# Substitutions in an antibody Fv against a Salmonella regulatory protein

The surface covered by the binder, on a regulatory protein from Salmonella enterica, was made up of several helical segments, a short strand and the loops beside them. Aliphatic side chains lay among polar and charged ones, with glycines in the loops.

Target sequence: MGSKGANKSFDYNLIKILDAVILSGNAAMAAKKLGITPAAVSLALKRLQSYYPEELFSRGKGGLIPTAKAVDIHQNFSQVMKLVDDTFLCNSKKR

Starting Fv: VH: DVQLQQSGAELVRPGASVKLSCKASGYDFKTIRMHWVKQTPVHGLEWIGAIVPASGRAAYSQKFKGKATKTADKSSSTAYMELRSLTSEDSAVYYCTIAGFGDNSLAYWGQGTLVTVSS VL: DIVMTQSPKSMSMSVGERVTLSCKASENIEDYLSWYQQKPEQSPKLLIYGASTRHTGVPDRFTGSGSATDFTLTLSSVQAEDLADYYCGQSLDFPLTFGAGTKLELK

In silico complex, binder last:
Amino acid sequence: MGSKGANKSFDYNLIKILDAVILSGNAAMAAKKLGITPAAVSLALKRLQSYYPEELFSRGKGGLIPTAKAVDIHQNFSQVMKLVDDTFLCNSKKR
Amino acid sequence: DVQLQQSGAELVRPGASVKLSCKASGYDFKTIRMHWVKQTPVHGLEWIGAIVPASGRAAYSQKFKGKATKTADKSSSTAYMELRSLTSEDSAVYYCTIAGFGDNSLAYWGQGTLVTVSS
Amino acid sequence: DIVMTQSPKSMSMSVGERVTLSCKASENIEDYLSWYQQKPEQSPKLLIYGASTRHTGVPDRFTGSGSATDFTLTLSSVQAEDLADYYCGQSLDFPLTFGAGTKLELK
Repeated sequence: MGSKGANKSFDYNLIKILDAVILSGNAAMAAKKLGITPAAVSLALKRLQSYYPEELFSRGKGGLIPTAKAVDIHQNFSQVMKLVDDTFLCNSKKR
Repeated sequence: DVQLQQSGAELVRPGASVKLSCKASGYDFKTIRMHWVKQTPVHGLEWIGAIVPASGRAAYSQKFKGKATKTADKSSSTAYMELRSLTSEDSAVYYCTIAGFGDNSLAYWGQGTLVTVSS
Repeated sequence: DIVMTQSPKSMSMSVGERVTLSCKASENIEDYLSWYQQKPEQSPKLLIYGASTRHTGVPDRFTGSGSATDFTLTLSSVQAEDLADYYCGQSLDFPLTFGAGTKLELK
């Protein structure tokens, strides 16, 4: 064993955190959209980072610069979010 | 050498739609948010919204929801903005622009596209 | 929305004069403030970001200062090529918002 069970412990709320950060470009703006503190955004990004050996963000003046890896992860997460939305929308159209 | 090349001027009738383009080069197009800004003499510079080209996720200023739709084509490194139901208030210069830093400071600008809406 | 207020609306200057432009934010924007220069029939050009950091290639006669709500752009010695419209913009929150601009004209 040795390693933690990363897939079992993955917090799917991190999908929303990454989306808000990628779209807004800084933790303060992402936090405002998510209704949480900038510190909570930073902790969530640190938890997301723990799943990947590649650096996901670097710091620029006043914000976060995503790496190519972070953008690739975000693209995959966006497809998952789209599938969830499409499934919900199809079901909800009957109501 | 970052370049944003915008499509040419548009003369259109009220009620029509127009689709503006912005072709990017000199950077990794899919990784950098692209912003759109409107400029008129009356209102100055107004942010319309932003798009993440890799995912197609977009944010819009409330003023421009329903007026503007942003898309991106990764294969051609081209962003698009469609303006619908045009009125004379939509006559403006429209810029695509990207931040060069993590603070949404708009460091690189296209040359602008003039849209004129007239009868 | 964060309202950005610039003053003065215009000023006439002689080459070599010192100029100070003001930008005020309706709420605390820390140092998420940029200054842009726009010459006739050109797109805006970033001069200053982070309130005080010059963008690459900007002459050191341009100095940005301030924080929180009150910001200034200072030209230590105006040159003929500096005649333009100057805008401040905040980058803390969407929508990104800009001041109405200050027109710098040659006397």

Every structure and outcome here came from computational prediction, and none was confirmed by experiment. Heavy- and light-chain residues carry the prefixes H: and L:, target residues carry none, and numbering is sequential along each chain, not by an antibody scheme. Each mutant was compared with the parent sequence, meaning the best design at that point. The starting Fv could not be placed reliably on the target.

## 1. H:A54Y

This substitution put a large aromatic ring in place of a CDR-H2 alanine with no assignable contacts. With H:A54Y in the binder, predicted affinity fell, and the parent sequence was kept. The mutant's placement was also uncertain, so contacts could not explain the loss.

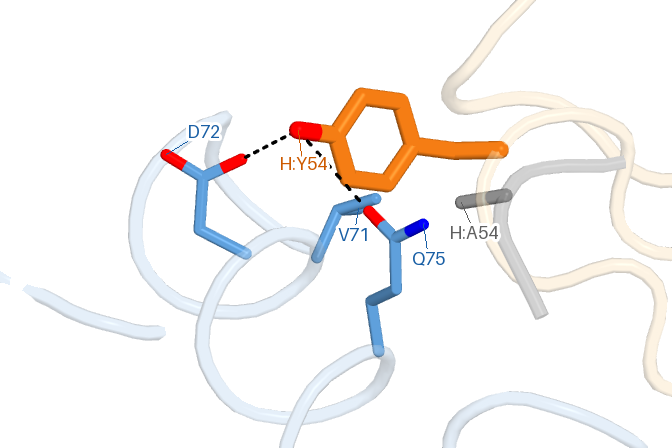
H:A54Y near target V71, D72 and Q75, with the old side chain in gray, the new one in orange and target residues in blue. Here and below, any dashes link polar atoms that lie close in one sampled model; the description keeps to bonds found in a majority of the models.

## 2. H:V52I

H:V52I added one carbon to a CDR-H2 valine whose partners were likewise unknown. Taken on its own, it appeared to disfavor predicted binding and was dropped. The complex remained poorly defined and offered no structural reason.

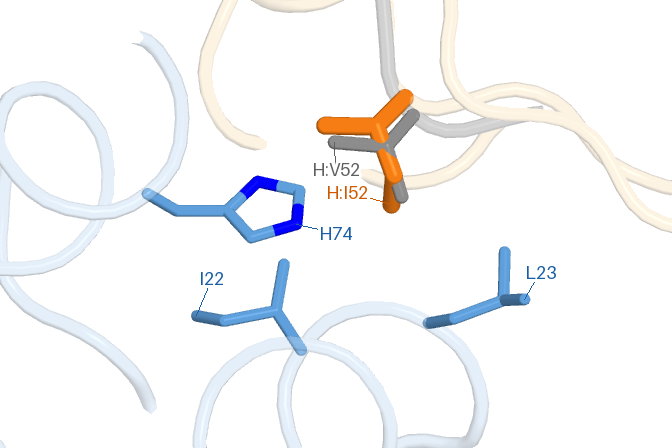
H:V52I with target I22, L23 and H74.

## 3. H:R57G

H:R57G removed a long, positive side chain from CDR-H2, again with no known contacts. The mutant was predicted to bind less tightly than the parent sequence, which stayed in place. No dependable pose emerged, so either the lost side chain or a looser backbone could have been responsible.

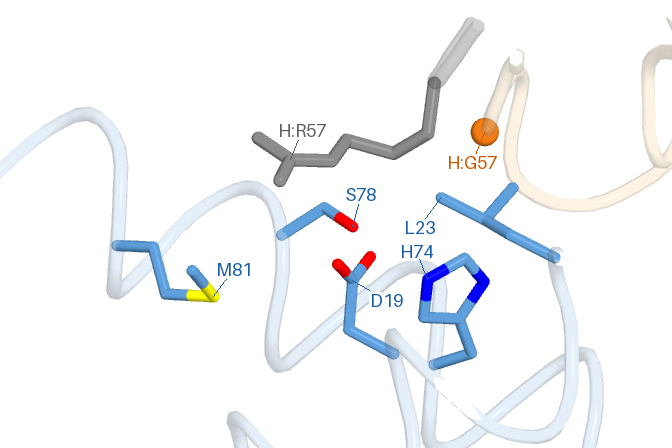
H:R57G with target D19, L23, H74, S78 and M81.

## 4. H:T31I, H:A54G and H:D103Y

This mutant made a CDR-H1 threonine hydrophobic, trimmed the CDR-H2 alanine and exchanged a CDR-H3 acid for tyrosine, all at positions without established partners. The combination seemed favorable to predicted binding, and it became the parent sequence.

The Fv now had a defined pose. H:I31 rested against A68 and V71, while H:G54 grazed V71 and Q75 and H:Y103 grazed G62. Isoleucine plausibly suited that small nonpolar patch, but the gain could not be assigned to any one substitution.

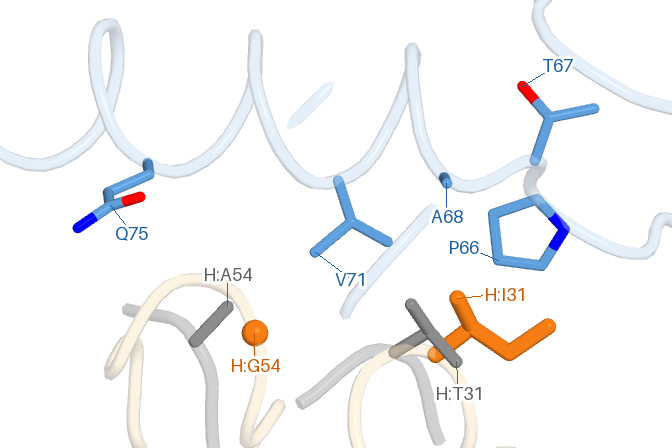
H:T31I and H:A54G with target P66, T67, A68, V71 and Q75.

## 5. H:I32Y

Tyrosine replaced a CDR-H1 isoleucine that had made no consistent contact with the target. The prediction for H:I32Y was a large improvement, and it was carried forward.

The tyrosine only brushed I65, too little to explain the gain, but its neighbors rearranged. H:F101 met G25, and H:G102 formed a main-chain hydrogen bond with that same glycine. H:I31 traded V71 for P66, and H:R33 gave up hydrogen bonds to the backbone of I22 and L23. The ring may have worked indirectly, by seating CDR-H3 against the target.

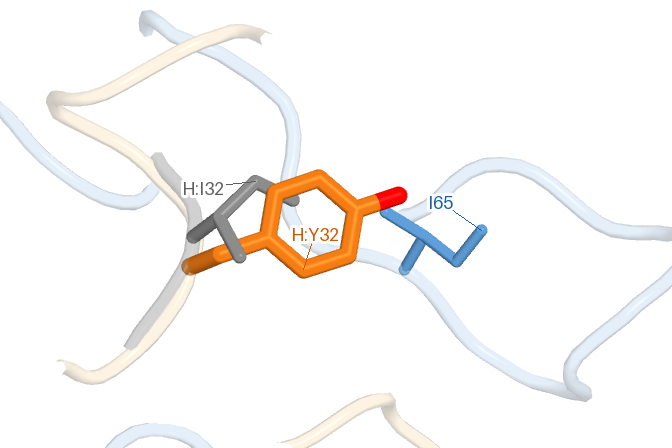
H:I32Y with target I65.

## 6. L:F94N

L:F94N put a small amide in place of a CDR-L3 phenylalanine lying against L23, S24 and M29. Binding was predicted to be essentially untouched, and the parent sequence was retained.

The asparagine kept only M29. Elsewhere, H:N104 gained contact with G25 and H:R57 lost S78. Either the ring contributed little, or the adjustment in CDR-H3 made up for it.

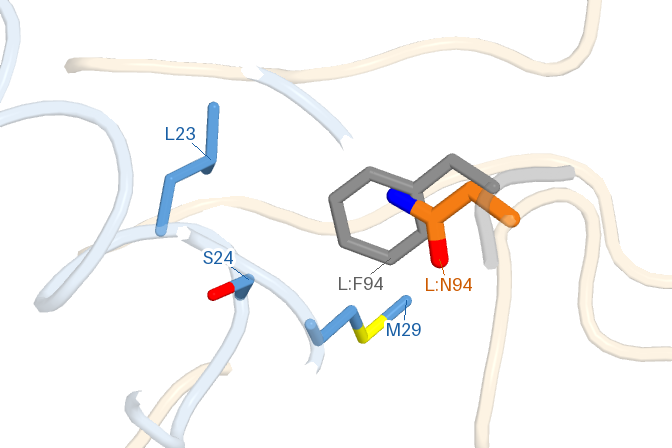
L:F94N with target L23, S24 and M29.

## 7. H:F101Y

H:F101Y added a hydroxyl to the CDR-H3 ring that sat against G25, I65 and P66. With this substitution, predicted affinity rose, and the mutant became the parent sequence.

Tyrosine kept those partners and also reached I22, although H:I31 lost P66 and H:R57 lost S78. No hydrogen bond was assigned to the hydroxyl, so the benefit probably came from a fuller fit between the I22 helix and the strand.

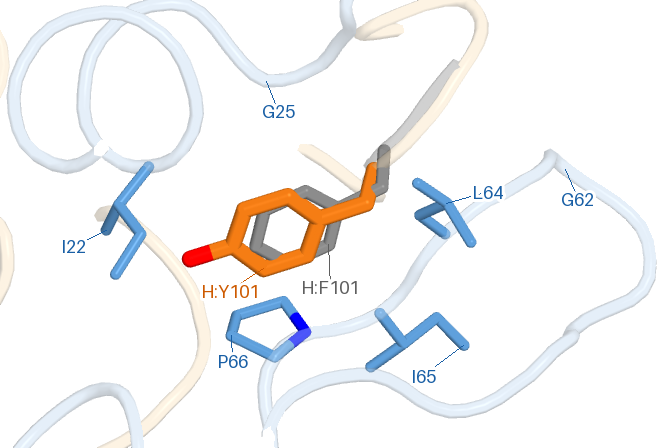
H:F101Y with target I22, G25, G62, L64, I65 and P66.

## 8. H:I31V, H:G54E and L:Y32Q

In the parent sequence, H:I31 contacted T67 and A68, H:G54 lay lightly against V71 and Q75, and L:Y32 in CDR-L1 leaned on N26. Taken together, H:I31V, H:G54E and L:Y32Q appeared to disfavor predicted binding strongly, and none was kept.

The shorter valine touched V71 instead, and the glutamine hydrogen-bonded to N26. The glutamate pressed against V71 and Q75, bringing its negative charge close to D72. Repulsion was a plausible cause, though the altered packing at the other positions could also have mattered.

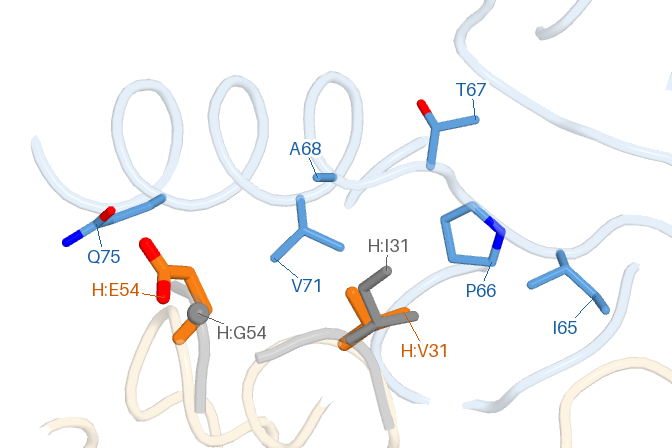
H:I31V and H:G54E with target I65, P66, T67, A68, V71 and Q75.

## 9. H:G102I

H:G102I placed a branched side chain on the CDR-H3 glycine whose backbone hydrogen-bonded to N26 and to the main chain of G25. The modelled complex bound far less tightly than that of the parent sequence, so the glycine stayed.

Isoleucine contacted K61, the hydrogen bonds disappeared, and H:Y101 lost I22. Having no side chain had probably allowed the glycine to bring its backbone right up to the target loop.

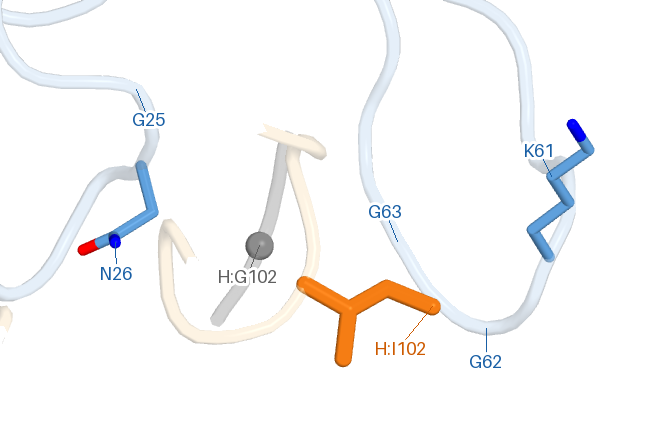
H:G102I with target G25, N26, K61, G62 and G63.

## 10. H:S55D

H:S55D introduced a charge at a CDR-H2 serine that hydrogen-bonded to H74 and sat against H74 and Q75. It seemed highly unfavorable to predicted binding and was discarded.

The mutant could no longer be positioned reliably, leaving no contacts to inspect. A carboxylate is larger than a hydroxyl and costlier to strip of water, which may have made it a poor fit so close to the helix.

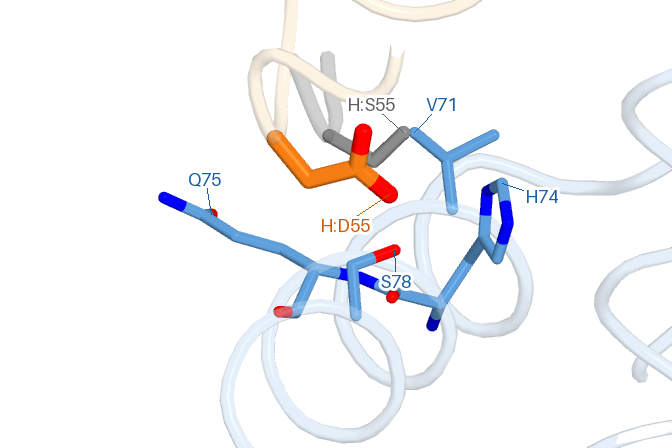
H:S55D, overlaid on the parent sequence's pose, with target V71, H74, Q75 and S78.

## 11. H:R33Y

Tyrosine replaced the CDR-H1 arginine that lay along L23 and hydrogen-bonded to the backbone of S24. The computed verdict on H:R33Y was a severe impairment, and the parent sequence stood.

The pose became uncertain. Carbonyls at the end of a helix make good acceptors for arginine, and a rigid, neutral ring probably could not reproduce that interaction.

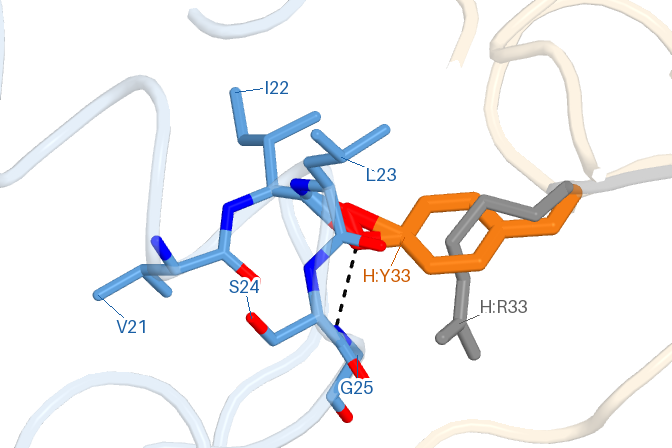
H:R33Y with target V21, I22, L23, S24 and G25.

## 12. H:Y32E

H:Y32E exchanged the CDR-H1 tyrosine, which only skimmed I65, for an acid. Binding was predicted to be badly compromised, and the substitution was rejected.

The Fv again lost its defined placement, which so slight a contact could hardly explain. Since both isoleucine and glutamate fared far worse than tyrosine, the ring may have been supporting the shape of the binding loops.

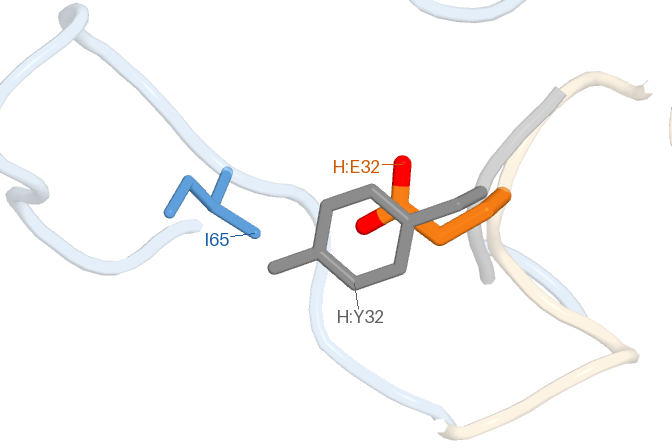
H:Y32E, overlaid on the parent sequence's pose, with target I65.

## 13. H:Y101W

H:Y101W enlarged the CDR-H3 ring that contacted I22, G25, I65 and P66. With tryptophan in the binder, predicted affinity held about level, and tyrosine was retained.

The indole touched the same residues. This mostly nonpolar site apparently had room for a larger aromatic group but offered it nothing further.

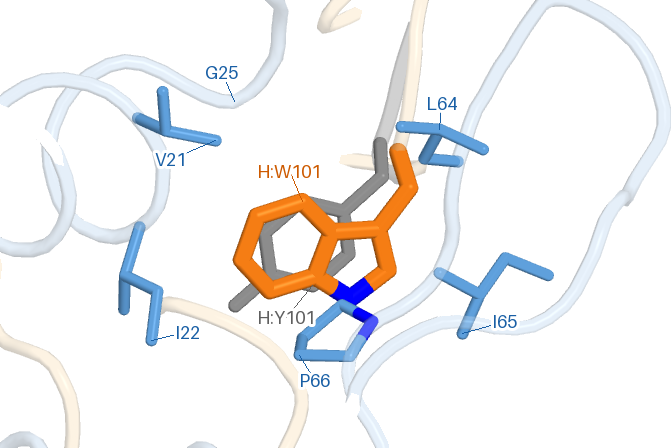
H:Y101W with target V21, I22, G25, L64, I65 and P66.

## 14. H:I31M, H:Y101H and H:G102D

These substitutions altered the isoleucine against T67 and A68, the tyrosine spanning I22, G25, I65 and P66, and the glycine bonded to G25 and N26. As a set, they appeared to disfavor predicted binding and were not carried forward.

Methionine added V71, while histidine kept only I65 and P66. H:D102 lost the glycine's hydrogen bonds, and both it and H:Y103 contacted K61 and bonded to its backbone. H:R33 switched from the backbone of S24 to that of I22, and H:A59 lost L23. CDR-H3 seemed to have shifted toward K61, where the new contacts did not repay the losses, though no single substitution could be blamed.

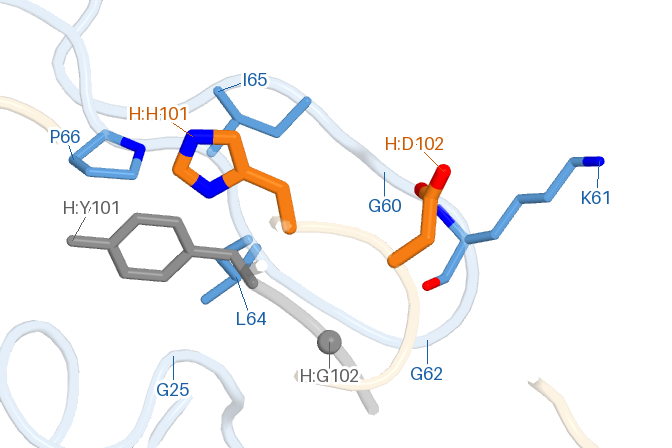
H:Y101H and H:G102D with target G25, G60, K61, G62, L64, I65 and P66.

## 15. H:R33K, H:G102A and L:F94R

This mutant changed the arginine at L23 and S24, the glycine at G25 and N26, and the light-chain phenylalanine at L23, S24 and M29. It was predicted to bind far less tightly than the parent sequence, which was kept.

No trustworthy pose remained. Lysine preserved the charge but not arginine's hydrogen-bonding geometry, alanine may have crowded the target loop, and L:R94 brought charge to a largely nonpolar patch. Their effects could not be separated.

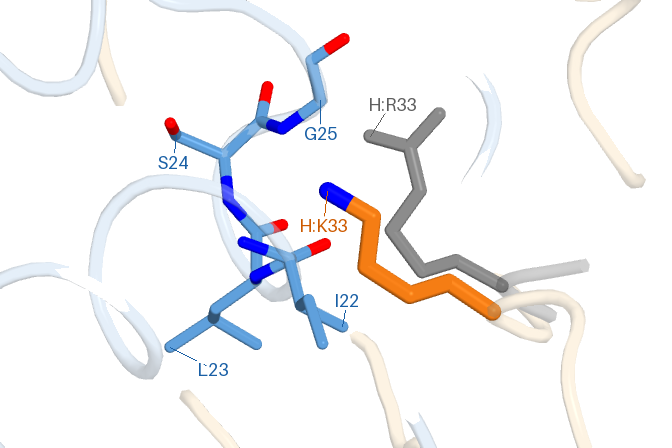
H:R33K, overlaid on the parent sequence's pose, with target I22, L23, S24 and G25.

## 16. H:R33I, H:G102L and L:L92Q

Aliphatic residues replaced the arginine bonded to S24 and the glycine bonded to G25 and N26, while glutamine replaced a CDR-L3 leucine in marginal contact with A28, M29 and K32. The combination seemed very unfavorable to predicted binding and was set aside.

The mutant's placement was unresolved. Substitutions at H:R33 and H:G102 had each been costly alone, making those positions the likelier causes, but the effect of L:L92Q remained unknown.

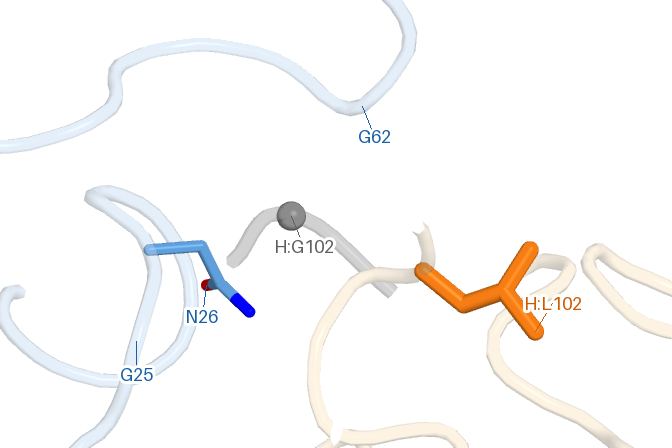
H:G102L, overlaid on the parent sequence's pose, with target G25, N26 and G62.

## The best design and what the target favored

The best design was mutant 7, carrying H:T31I, H:I32Y, H:A54G, H:F101Y and H:D103Y. It had a confidently modelled interface and was predicted to bind far better than the starting Fv.

Final Fv: VH: DVQLQQSGAELVRPGASVKLSCKASGYDFKIYRMHWVKQTPVHGLEWIGAIVPGSGRAAYSQKFKGKATKTADKSSSTAYMELRSLTSEDSAVYYCTIAGYGYNSLAYWGQGTLVTVSS VL: DIVMTQSPKSMSMSVGERVTLSCKASENIEDYLSWYQQKPEQSPKLLIYGASTRHTGVPDRFTGSGSATDFTLTLSSVQAEDLADYYCGQSLDFPLTFGAGTKLELK

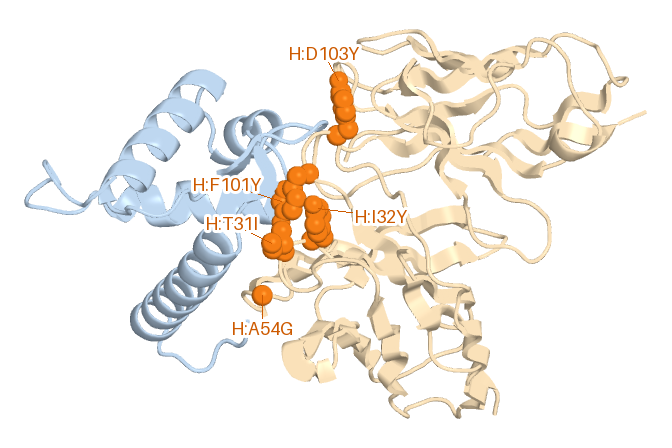
The whole final complex, with the target in pale blue, the binder in pale orange and side chains that differ from the start as orange spheres.

The predictions favored a binder built around the target's I22 to N26 segment. That meant tyrosine or tryptophan at H:101 to span I22, G25, I65 and P66, and glycine at H:102 to hydrogen-bond with G25 and N26. H:R33 and H:N104 bonded to the backbone of S24, and tyrosine was strongly preferred at H:32 despite its slight contact.

Around this core, H:I31 covered T67 and A68, H:V52 and H:A59 met L23, and the small, neutral H:S55 bonded to H74. H:R57 formed a salt bridge with D19, although it also lay near the positive K33. The light chain contributed a salt bridge from L:E27 to K32, along with L:D93 against K32 and L:Y32 against N26, while L:F94 tolerated asparagine.

The predictions argued against adding a side chain at H:102, replacing H:R33, or placing an acid at H:32 or H:55. With less certainty, they also disfavored an acid at H:54, close to D72.